# Nanobody changes against a gammaproteobacterial ABC transporter ATP-binding protein

The target was an ABC transporter ATP-binding protein from Gammaproteobacteria.

Target sequence: MKKIINHTLLMFLLFVSKSSFAADTYISGKLVDITSVQQGLLIRIEGYQVPTTCPNPHNWGWMLIPEENKTMISVALAMWTQGKTNATIYTSGTKSGFCQVEQYDPHH

Starting nanobody, numbered sequentially along the chain: QVQLQESGGGLVQAGGSLRLSCVASGRTISTDANVWFRQAPGKERKFVAAIIGGSPSYAESVKGRFTISRDNAKNTVHLQMNSLKPEDTAVYYCHSEDFNTDPEYWGKGTQVTVSS

Co-folded model of the target and the binder:
């Protein structure tokens, strides 16, 4: 009886320690640049950082809202033109060598 | 086929300026990432500057001194290099990436030598 309880506690502690290394798929910051390309809208935040799961070649900081995600592009542009550029940017996978934006969540 | 040809390199005294040009043929470069790299003897190739759309990015060592630009009508990328230092001595390479293809395109390079 006591051996089983101690084994379960040790297994639980090992699981807790592994969860501390989860990579972030999002980043929060202030949008400072946008540019449109054939594949969609490129955005980057102050400091040119990206989520830790993303490629960031040359530290240029670009993330892609794919062109088919027109509602998300429209939200980003609407907030951009109003100067309300603080946001959390959620990413999933890559497209055309950029981290692909899954959700653009403005904060103001 | 796609070819990139650099020009404008040479020998210049420290504090001087050079303007590099990269003329592309075989494709329109306005939809690419256009990048300058440099390689000093015995060193790895290093990023210098890039332009996507109208948005430039610079290596910290060249910020404020170098300006990248693109002339879409001439299918040409430029690198204006001001306040040159001996540390800028390298072969400068033009690089172009089509976002939709695997092959990268590289120029042959142009030598820049900055004397003290």
């Amino acid at each position: 009886m006591k051996k089983i309880i101690n084994h379960t506690l040790l297994m639980f502690l090992l699981f807790v320690s592994k969860s501390s290394f989860a990579a972030d798929t999002y980043i929060s910051g202030k949008l400072v640049d946008i540019t449109s390309v054939q594949q969609g809208l490129l955005i980057r935040i102050e400091g040119y950082q990206v989520p830790t799961t993303c490629p960031n070649p040359h530290n240029w900081g670009w993330m892609l809202i794919p062109e088919e995600n027109k509602t998300m592009i429209s939200v980003a542009l609407a907030m951009w033109t109003q100067g309300k550029t603080n946001a959390t940017i959620y990413t999933s996978g890559t497209k055309s060598g950029f981290c692909q934006v899954e959700q653009y969540d403005p904060h103001h | 086929q796609v070819q990139l040809q650099e020009s404008g390199g040479g020998l210049v005294q420290a504090g001087g300026s050079l303007r590099l040009s990269c003329v592309a043929s075989g494709r329109t470069i306005s939809t690419d990432a256009n990048v300058w790299f440099r390689q000093a003897p015995g060193k790895e190739r290093k990023f210098v500057a890039a332009i996507i759309g109208g948005s430039p990015s610079y290596a910290e060592s060249v910020k404020g001194r170098f300006t990248i630009s693109r002339d879409n009508a001439k299918n040409t990328v430029h690198l204006q290099m001001n306040s040159l230092k001996p540390e800028d001595t390298a072969v400068y390479y033009c690089h172009s990436e089509d976002f939709n293809t695997d092959p990268e395109y590289w120029g042959k390079g142009t030598q820049v030598t900055v004397s003290s």

All structures and outcomes here were computed rather than measured, with each change judged by its predicted interface.

## G54L, S55R and P56R

The CDR2 mutant G54L/S55R/P56R was predicted to diminish binding sharply, so the starting design remained the template. There, G54 grazed target T35, S55 rested against target W62, and the P56 backbone hydrogen-bonded to target R44. The mutant could not be placed reliably. Added bulk, or positive charge near R44, may have been responsible.

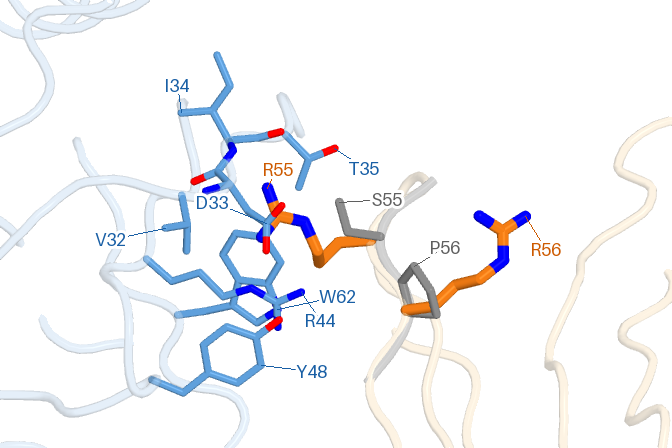
S55R and P56R overlaid on the template pose near target T35, R44 and W62, with old side chains in gray, new ones in orange and target residues in blue. These views use one predicted model apiece and draw its polar contacts as dashes; the text goes by what most predictions agree on, which may be fewer bonds.

## T28S, I52W and P103D

Combining T28S, I52W and P103D sent computed binding far down, and the template was kept. T28 in CDR1 and P103 in CDR3 had no steady contacts, whereas I52 in CDR2 nestled among target L42, W60, W62 and F98. No dependable pose emerged. Tryptophan may have overfilled that hydrophobic patch, although it was not tested alone.

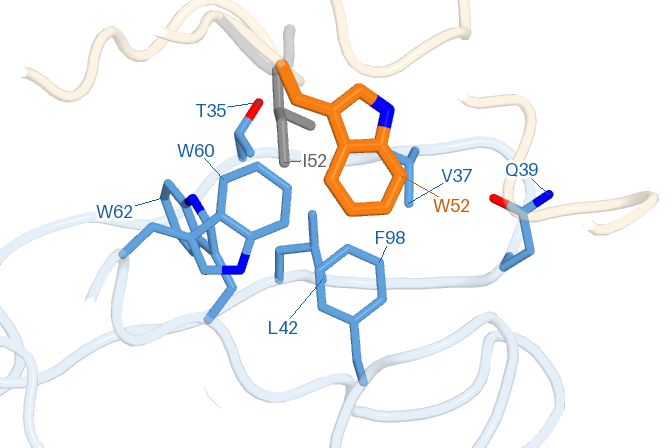
I52W overlaid on the template pose among target L42, W60, W62 and F98.

## I52L and S57W

The I52L/S57W mutant underperformed badly in silico and was dropped. Its placement was uncertain, leaving no trustworthy counterpart to the I52 packing or the hydrogen bond from S57, also in CDR2, to target R44. Leucine shifts the branch point and tryptophan replaces a small hydroxyl side chain with a large ring, so either could have disturbed the fit.

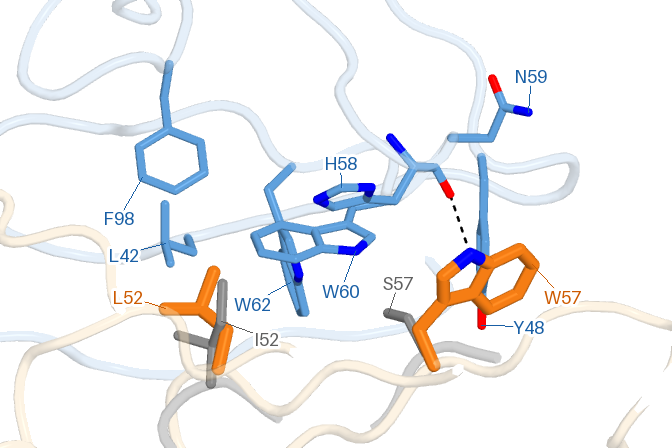
I52L and S57W with target L42, H58, W60, W62 and F98.

## I52M

On its own, I52M was computed to be strongly unfavorable and was not kept. Methionine still packed against target L42, W60, W62 and F98, so the contacts did not explain the loss. The patch may prefer a compact, beta-branched side chain to a long, flexible one.

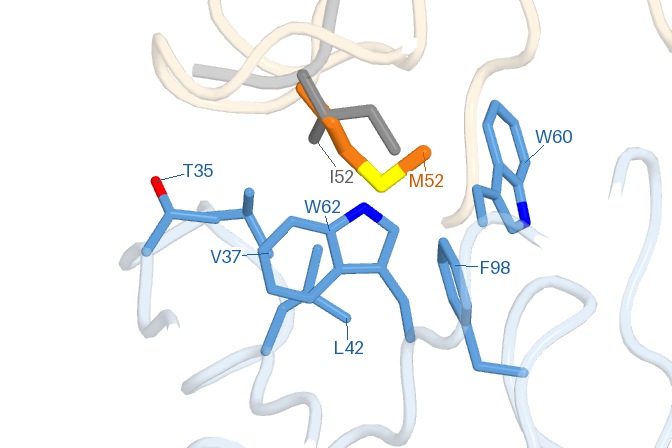
I52M among target L42, W60, W62 and F98.

## S57Y

Computed binding fell steeply with S57Y, leaving the template unchanged. Serine had hydrogen-bonded to target R44, while the tyrosine mutant had no reliable pose. Tyrosine also carries a hydroxyl, but at the far end of a ring that was probably too large for this site.

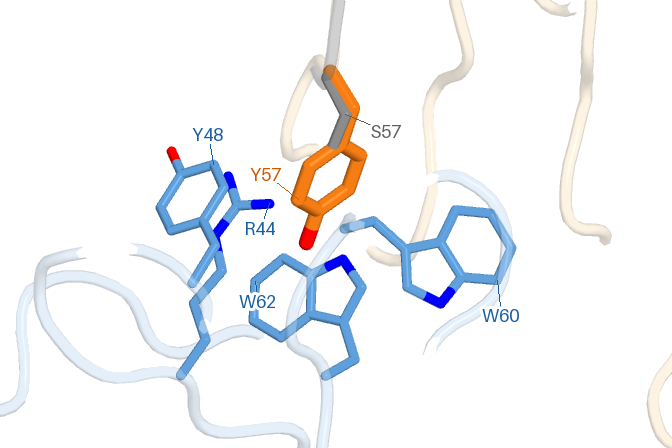
S57Y overlaid on the template pose near target R44, Y48, W60 and W62.

## S57T

The S57T mutant outperformed the template in silico and replaced it. Threonine preserved the hydrogen bond to target R44 and added packing against target W60. Its extra methyl group plausibly reached the indole ring while the hydroxyl stayed close to the backbone, as in serine.

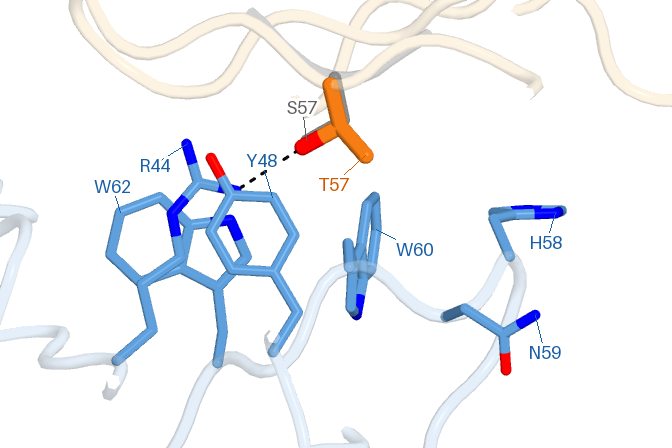
S57T beside target R44, W60 and W62.

## T57N and N100L

Together, T57N and N100L were predicted to be highly deleterious, and the S57T template stayed. T57 had engaged target R44 and W60, while N100 in CDR3 hydrogen-bonded to target Q38 and Q39 and packed against the latter. The mutant's position was unresolved. Asparagine lacks threonine's methyl and leucine cannot make side-chain hydrogen bonds, so both sites may have suffered.

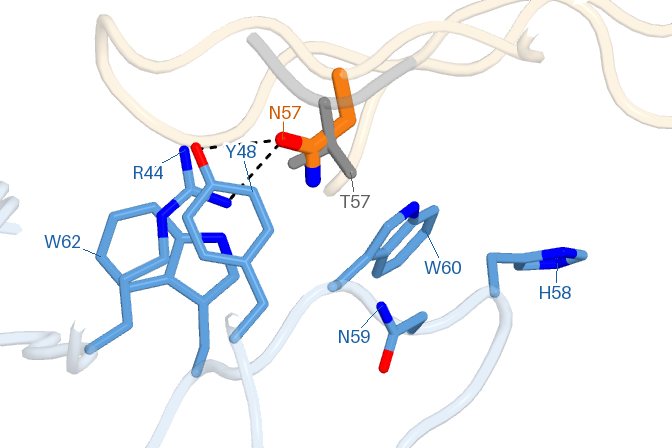
T57N near target R44, H58, W60 and W62.

## T31D

The CDR1 change T31D was predicted to be neutral and was not carried forward. Threonine had no steady partner in this template, and aspartate only brushed target Q38. A position at the rim could presumably take a charge with little effect.

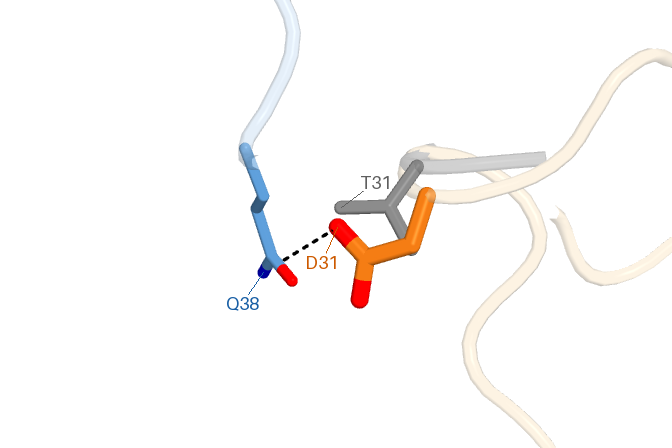
T31D next to target Q38.

## S55L, P56I and N100H

With S55L, P56I and N100H, computed binding dropped heavily, so the template stood. The original residues had contacted target W62, R44 and the Q38/Q39 pair, respectively, and no convincing pose replaced that arrangement. Losing proline's rigidity could have loosened the backbone that met R44, but the larger side chains at 55 and 100 were also suspects.

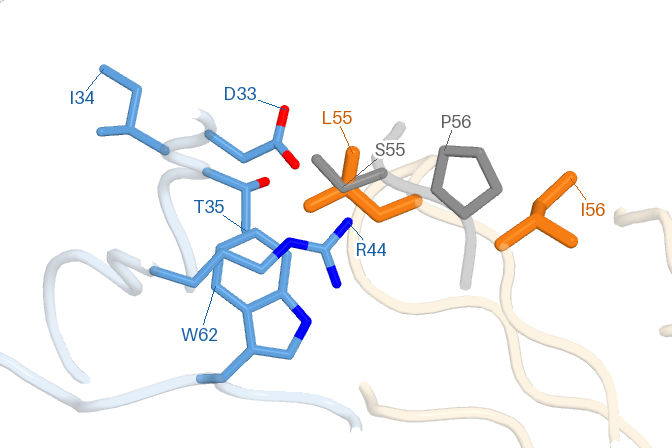
S55L and P56I near target T35, R44 and W62.

## I52V, N100D and P103E

The combination of I52V, N100D and P103E was predicted to boost binding and became the template. Valine kept the packing on target W60 and W62 but gave up L42 and F98. D100 retained a hydrogen bond to target Q39, losing the Q38 bond and the Q39 packing, and E103 had no steady contact, like the proline before it.

Meanwhile, the binder's G54 backbone gained a hydrogen bond to target T35. The smaller valine, still beta-branched, may have let CDR2 settle closer to that strand, although no single change could be credited.

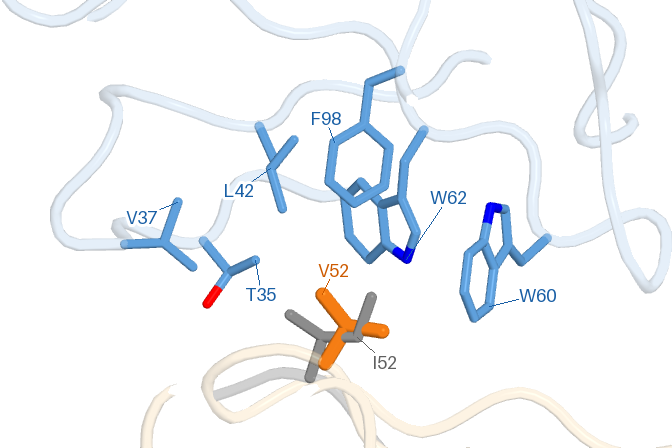
I52V with target T35, L42, W60, W62 and F98.

## G53H and S55M

Introducing G53H and S55M was computed to be very unfavorable, and neither was retained. G53 in CDR2 had skimmed target T35, S36 and V37, and S55 by then packed against both T35 and W62. The mutant lacked a credible pose, perhaps because a loop lying so near the target strand had no room for larger side chains.

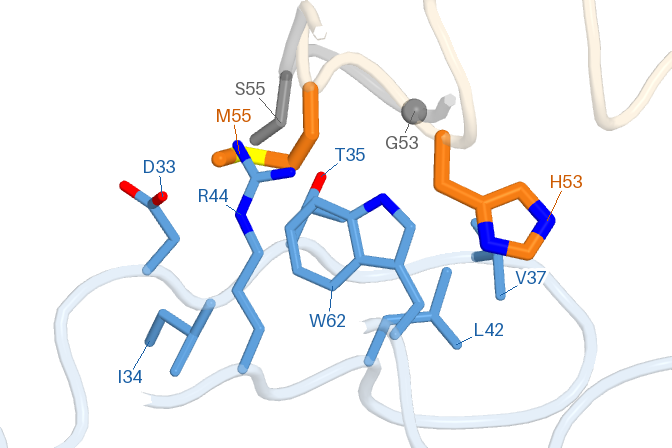
G53H and S55M overlaid on the template pose near target T35, V37 and W62.

## A33D, V52R and G53Q

The A33D/V52R/G53Q mutant underperformed the template by a wide margin in silico and was discarded. A33 in CDR1 had packed on target W60, V52 on W60 and W62, and G53 lay lightly along the T35 strand. The complex could not be modelled with confidence. Burying charges against the tryptophans would likely be costly, as might crowding position 53.

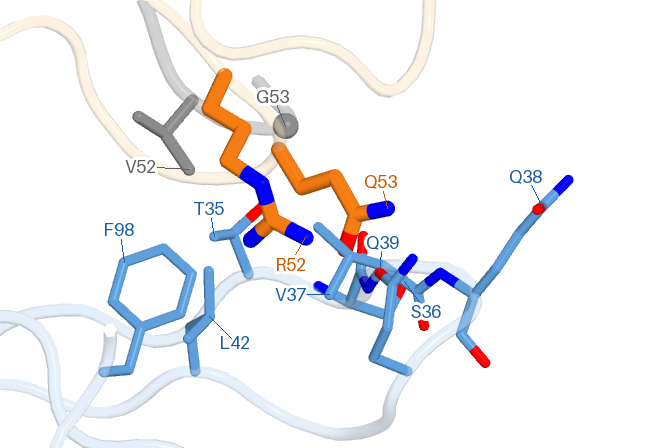
V52R and G53Q overlaid on the template pose near target T35, V37, L42 and F98.

## G53S, S55Y and P56A

Computed binding went down markedly for G53S/S55Y/P56A, and the template was retained. These positions had faced the target's T35 strand, W62 and R44, but the mutant found no clear placement. Replacing both glycine and proline may have reshaped the turn, while tyrosine added considerable bulk.

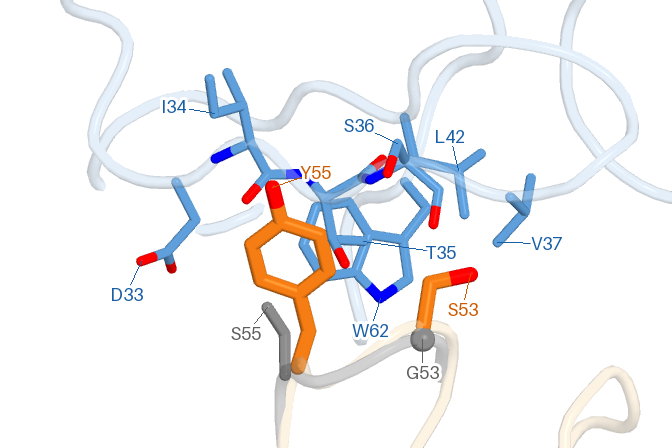
G53S and S55Y overlaid on the template pose near target T35, S36, V37 and W62.

## S55G, F99R and D100F

S55G, F99R and D100F were jointly predicted to diminish binding greatly and were set aside. S55 had packed on target T35 and W62, F99 in CDR3 on target Q39 and F98, and D100 had hydrogen-bonded to Q39. The resulting pose was unreliable. Putting charge at a packing position and a ring at a polar one probably mismatched CDR3, and glycine also removed the side chain at 55.

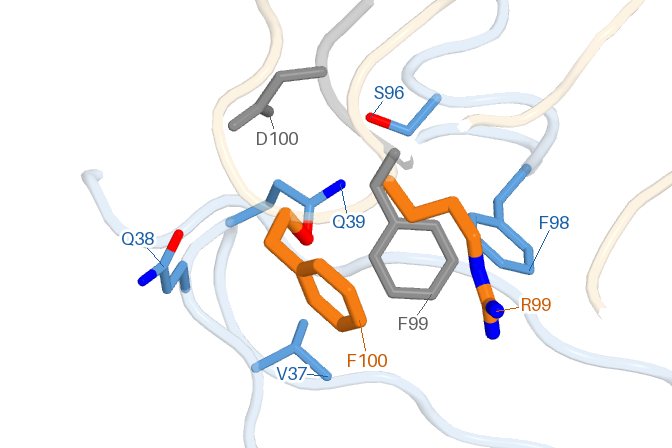
F99R and D100F near target Q38, Q39, S96 and F98.

## F99D

By itself, F99D was predicted to be severely deleterious, so phenylalanine stayed. Its ring had leaned on target Q39 and F98, whereas the aspartate mutant could not be positioned with any certainty. The result suggested that target F98 needed a nonpolar neighbor.

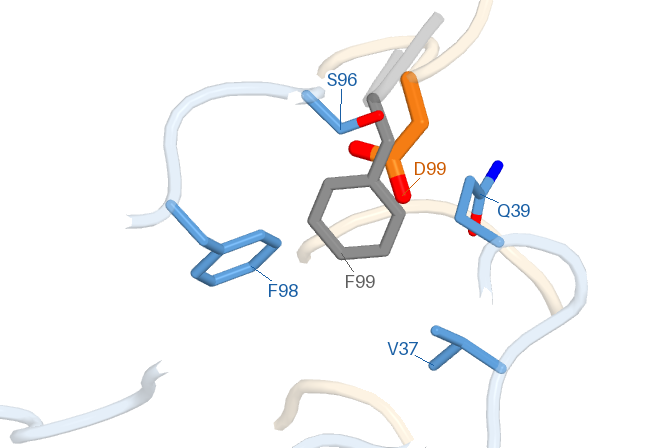
F99D overlaid on the template pose near target V37, Q39 and F98.

## A50Q

A50Q caused a large fall in computed binding and was not adopted. The methyl group of A50, in CDR2, had sat against target W60, and the mutant yielded no trustworthy pose. Glutamine was probably too long and polar for that space.

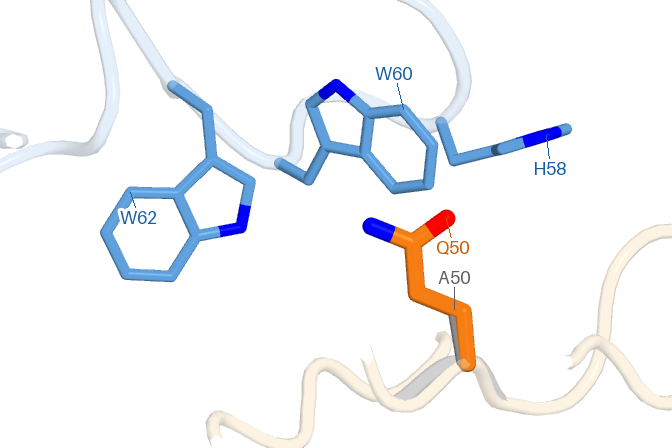
A50Q overlaid on the template pose near target H58, W60 and W62.

## G54A and F99L

Pairing G54A with F99L was predicted to be beneficial, and this mutant took over as the template. A54 maintained the backbone hydrogen bond to target T35. L99 still packed on target F98, no longer on Q39, and gained a backbone hydrogen bond to target S96. V52 also traded its contact with target W62 for L42.

Leucine may have let CDR3 approach the S96 loop, and alanine may have steadied CDR2, but their contributions were not separated.

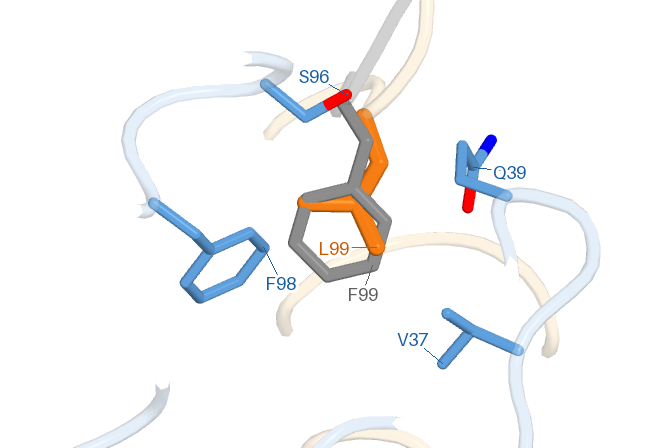
F99L beside target Q39, S96 and F98.

## L99Y

The L99Y mutant strongly underperformed in silico, and leucine was kept. Tyrosine retained the backbone hydrogen bond to target S96 and the packing on F98, and added packing on Q39 and S96. Elsewhere, the binder's T31 lost the contact it now had with target Q38, and V52 swung from L42 back to W62.

These shifts did not clearly account for so large a drop. Since phenylalanine had been tolerated in earlier templates, the polar hydroxyl may have been the liability.

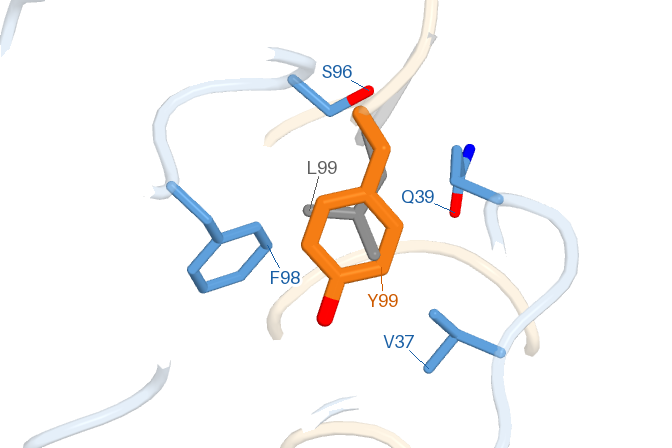
L99Y beside target V37, Q39, S96 and F98.

## S55D and D102G

S55D with D102G was computed to be deeply unfavorable, and the template was left as it was. S55 had packed on target T35 and W62, while D102 in CDR3 only skirted target S96 and G97. No firm pose was obtained. Aspartate may have been repelled by nearby target D33, or glycine may have made CDR3 too flexible.

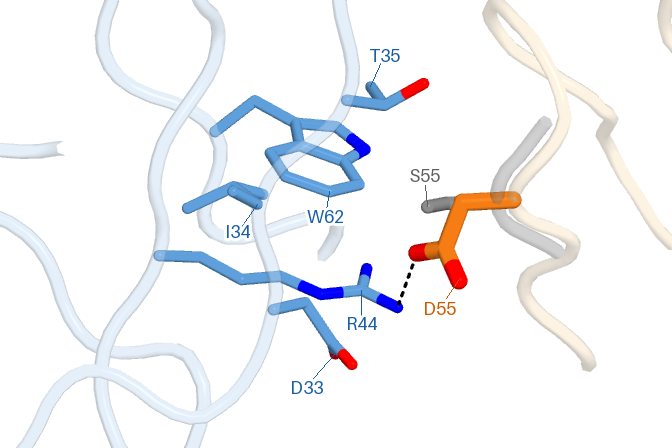
S55D near target D33, T35, R44 and W62.

## The resulting design

The best design carried I52V, G54A, S57T, F99L, N100D and P103E. It far outperformed the starting nanobody in silico, and its interface was predicted with confidence.

Final sequence: QVQLQESGGGLVQAGGSLRLSCVASGRTISTDANVWFRQAPGKERKFVAAIVGASPTYAESVKGRFTISRDNAKNTVHLQMNSLKPEDTAVYYCHSEDLDTDEEYWGKGTQVTVSS

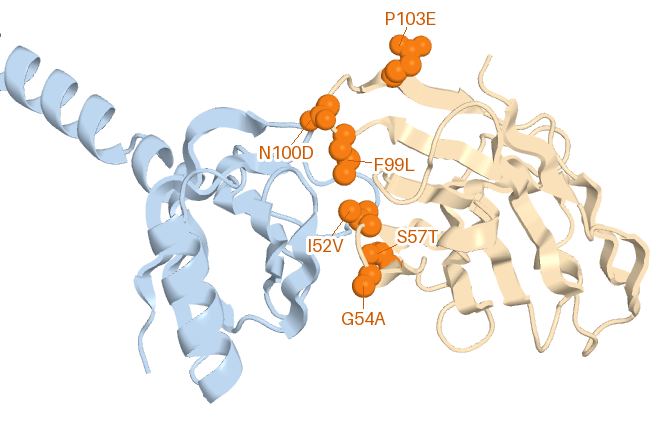
The final complex, with the target in pale blue, the binder in pale orange and side chains that differ from the start as orange spheres.

## What the predictions favored

The predictions favored small side chains around target W60, supplied by the binder's A33, A50, V52 and T57. Position 52, which also reached target L42, suited a compact, beta-branched hydrophobe, and position 57 suited threonine, which combined packing with a hydrogen bond to target R44. Framework residues F37 and F47 packed on target H58 but were never varied.

The favored CDR2 turn was compact, with G53, glycine or alanine at 54, S55 and P56. Its backbone hydrogen-bonded to target T35 and R44, and S55 packed on T35 and W62. In CDR3, the best design placed nonpolar leucine at 99 against target F98, with a backbone bond to S96, and aspartate at 100 to hydrogen-bond with Q39. Binder position 31 lay at the rim by target Q38 and had tolerated aspartate.

The clearest changes to avoid, each predicted to be harmful alone, were glutamine at 50, methionine at 52, tyrosine at 57, and aspartate or tyrosine at 99. Every mutant that altered 53, 55 or 56 also did poorly in silico, though always with other changes present. Overall, the predictions favored modest adjustments of shape over added bulk or buried charge.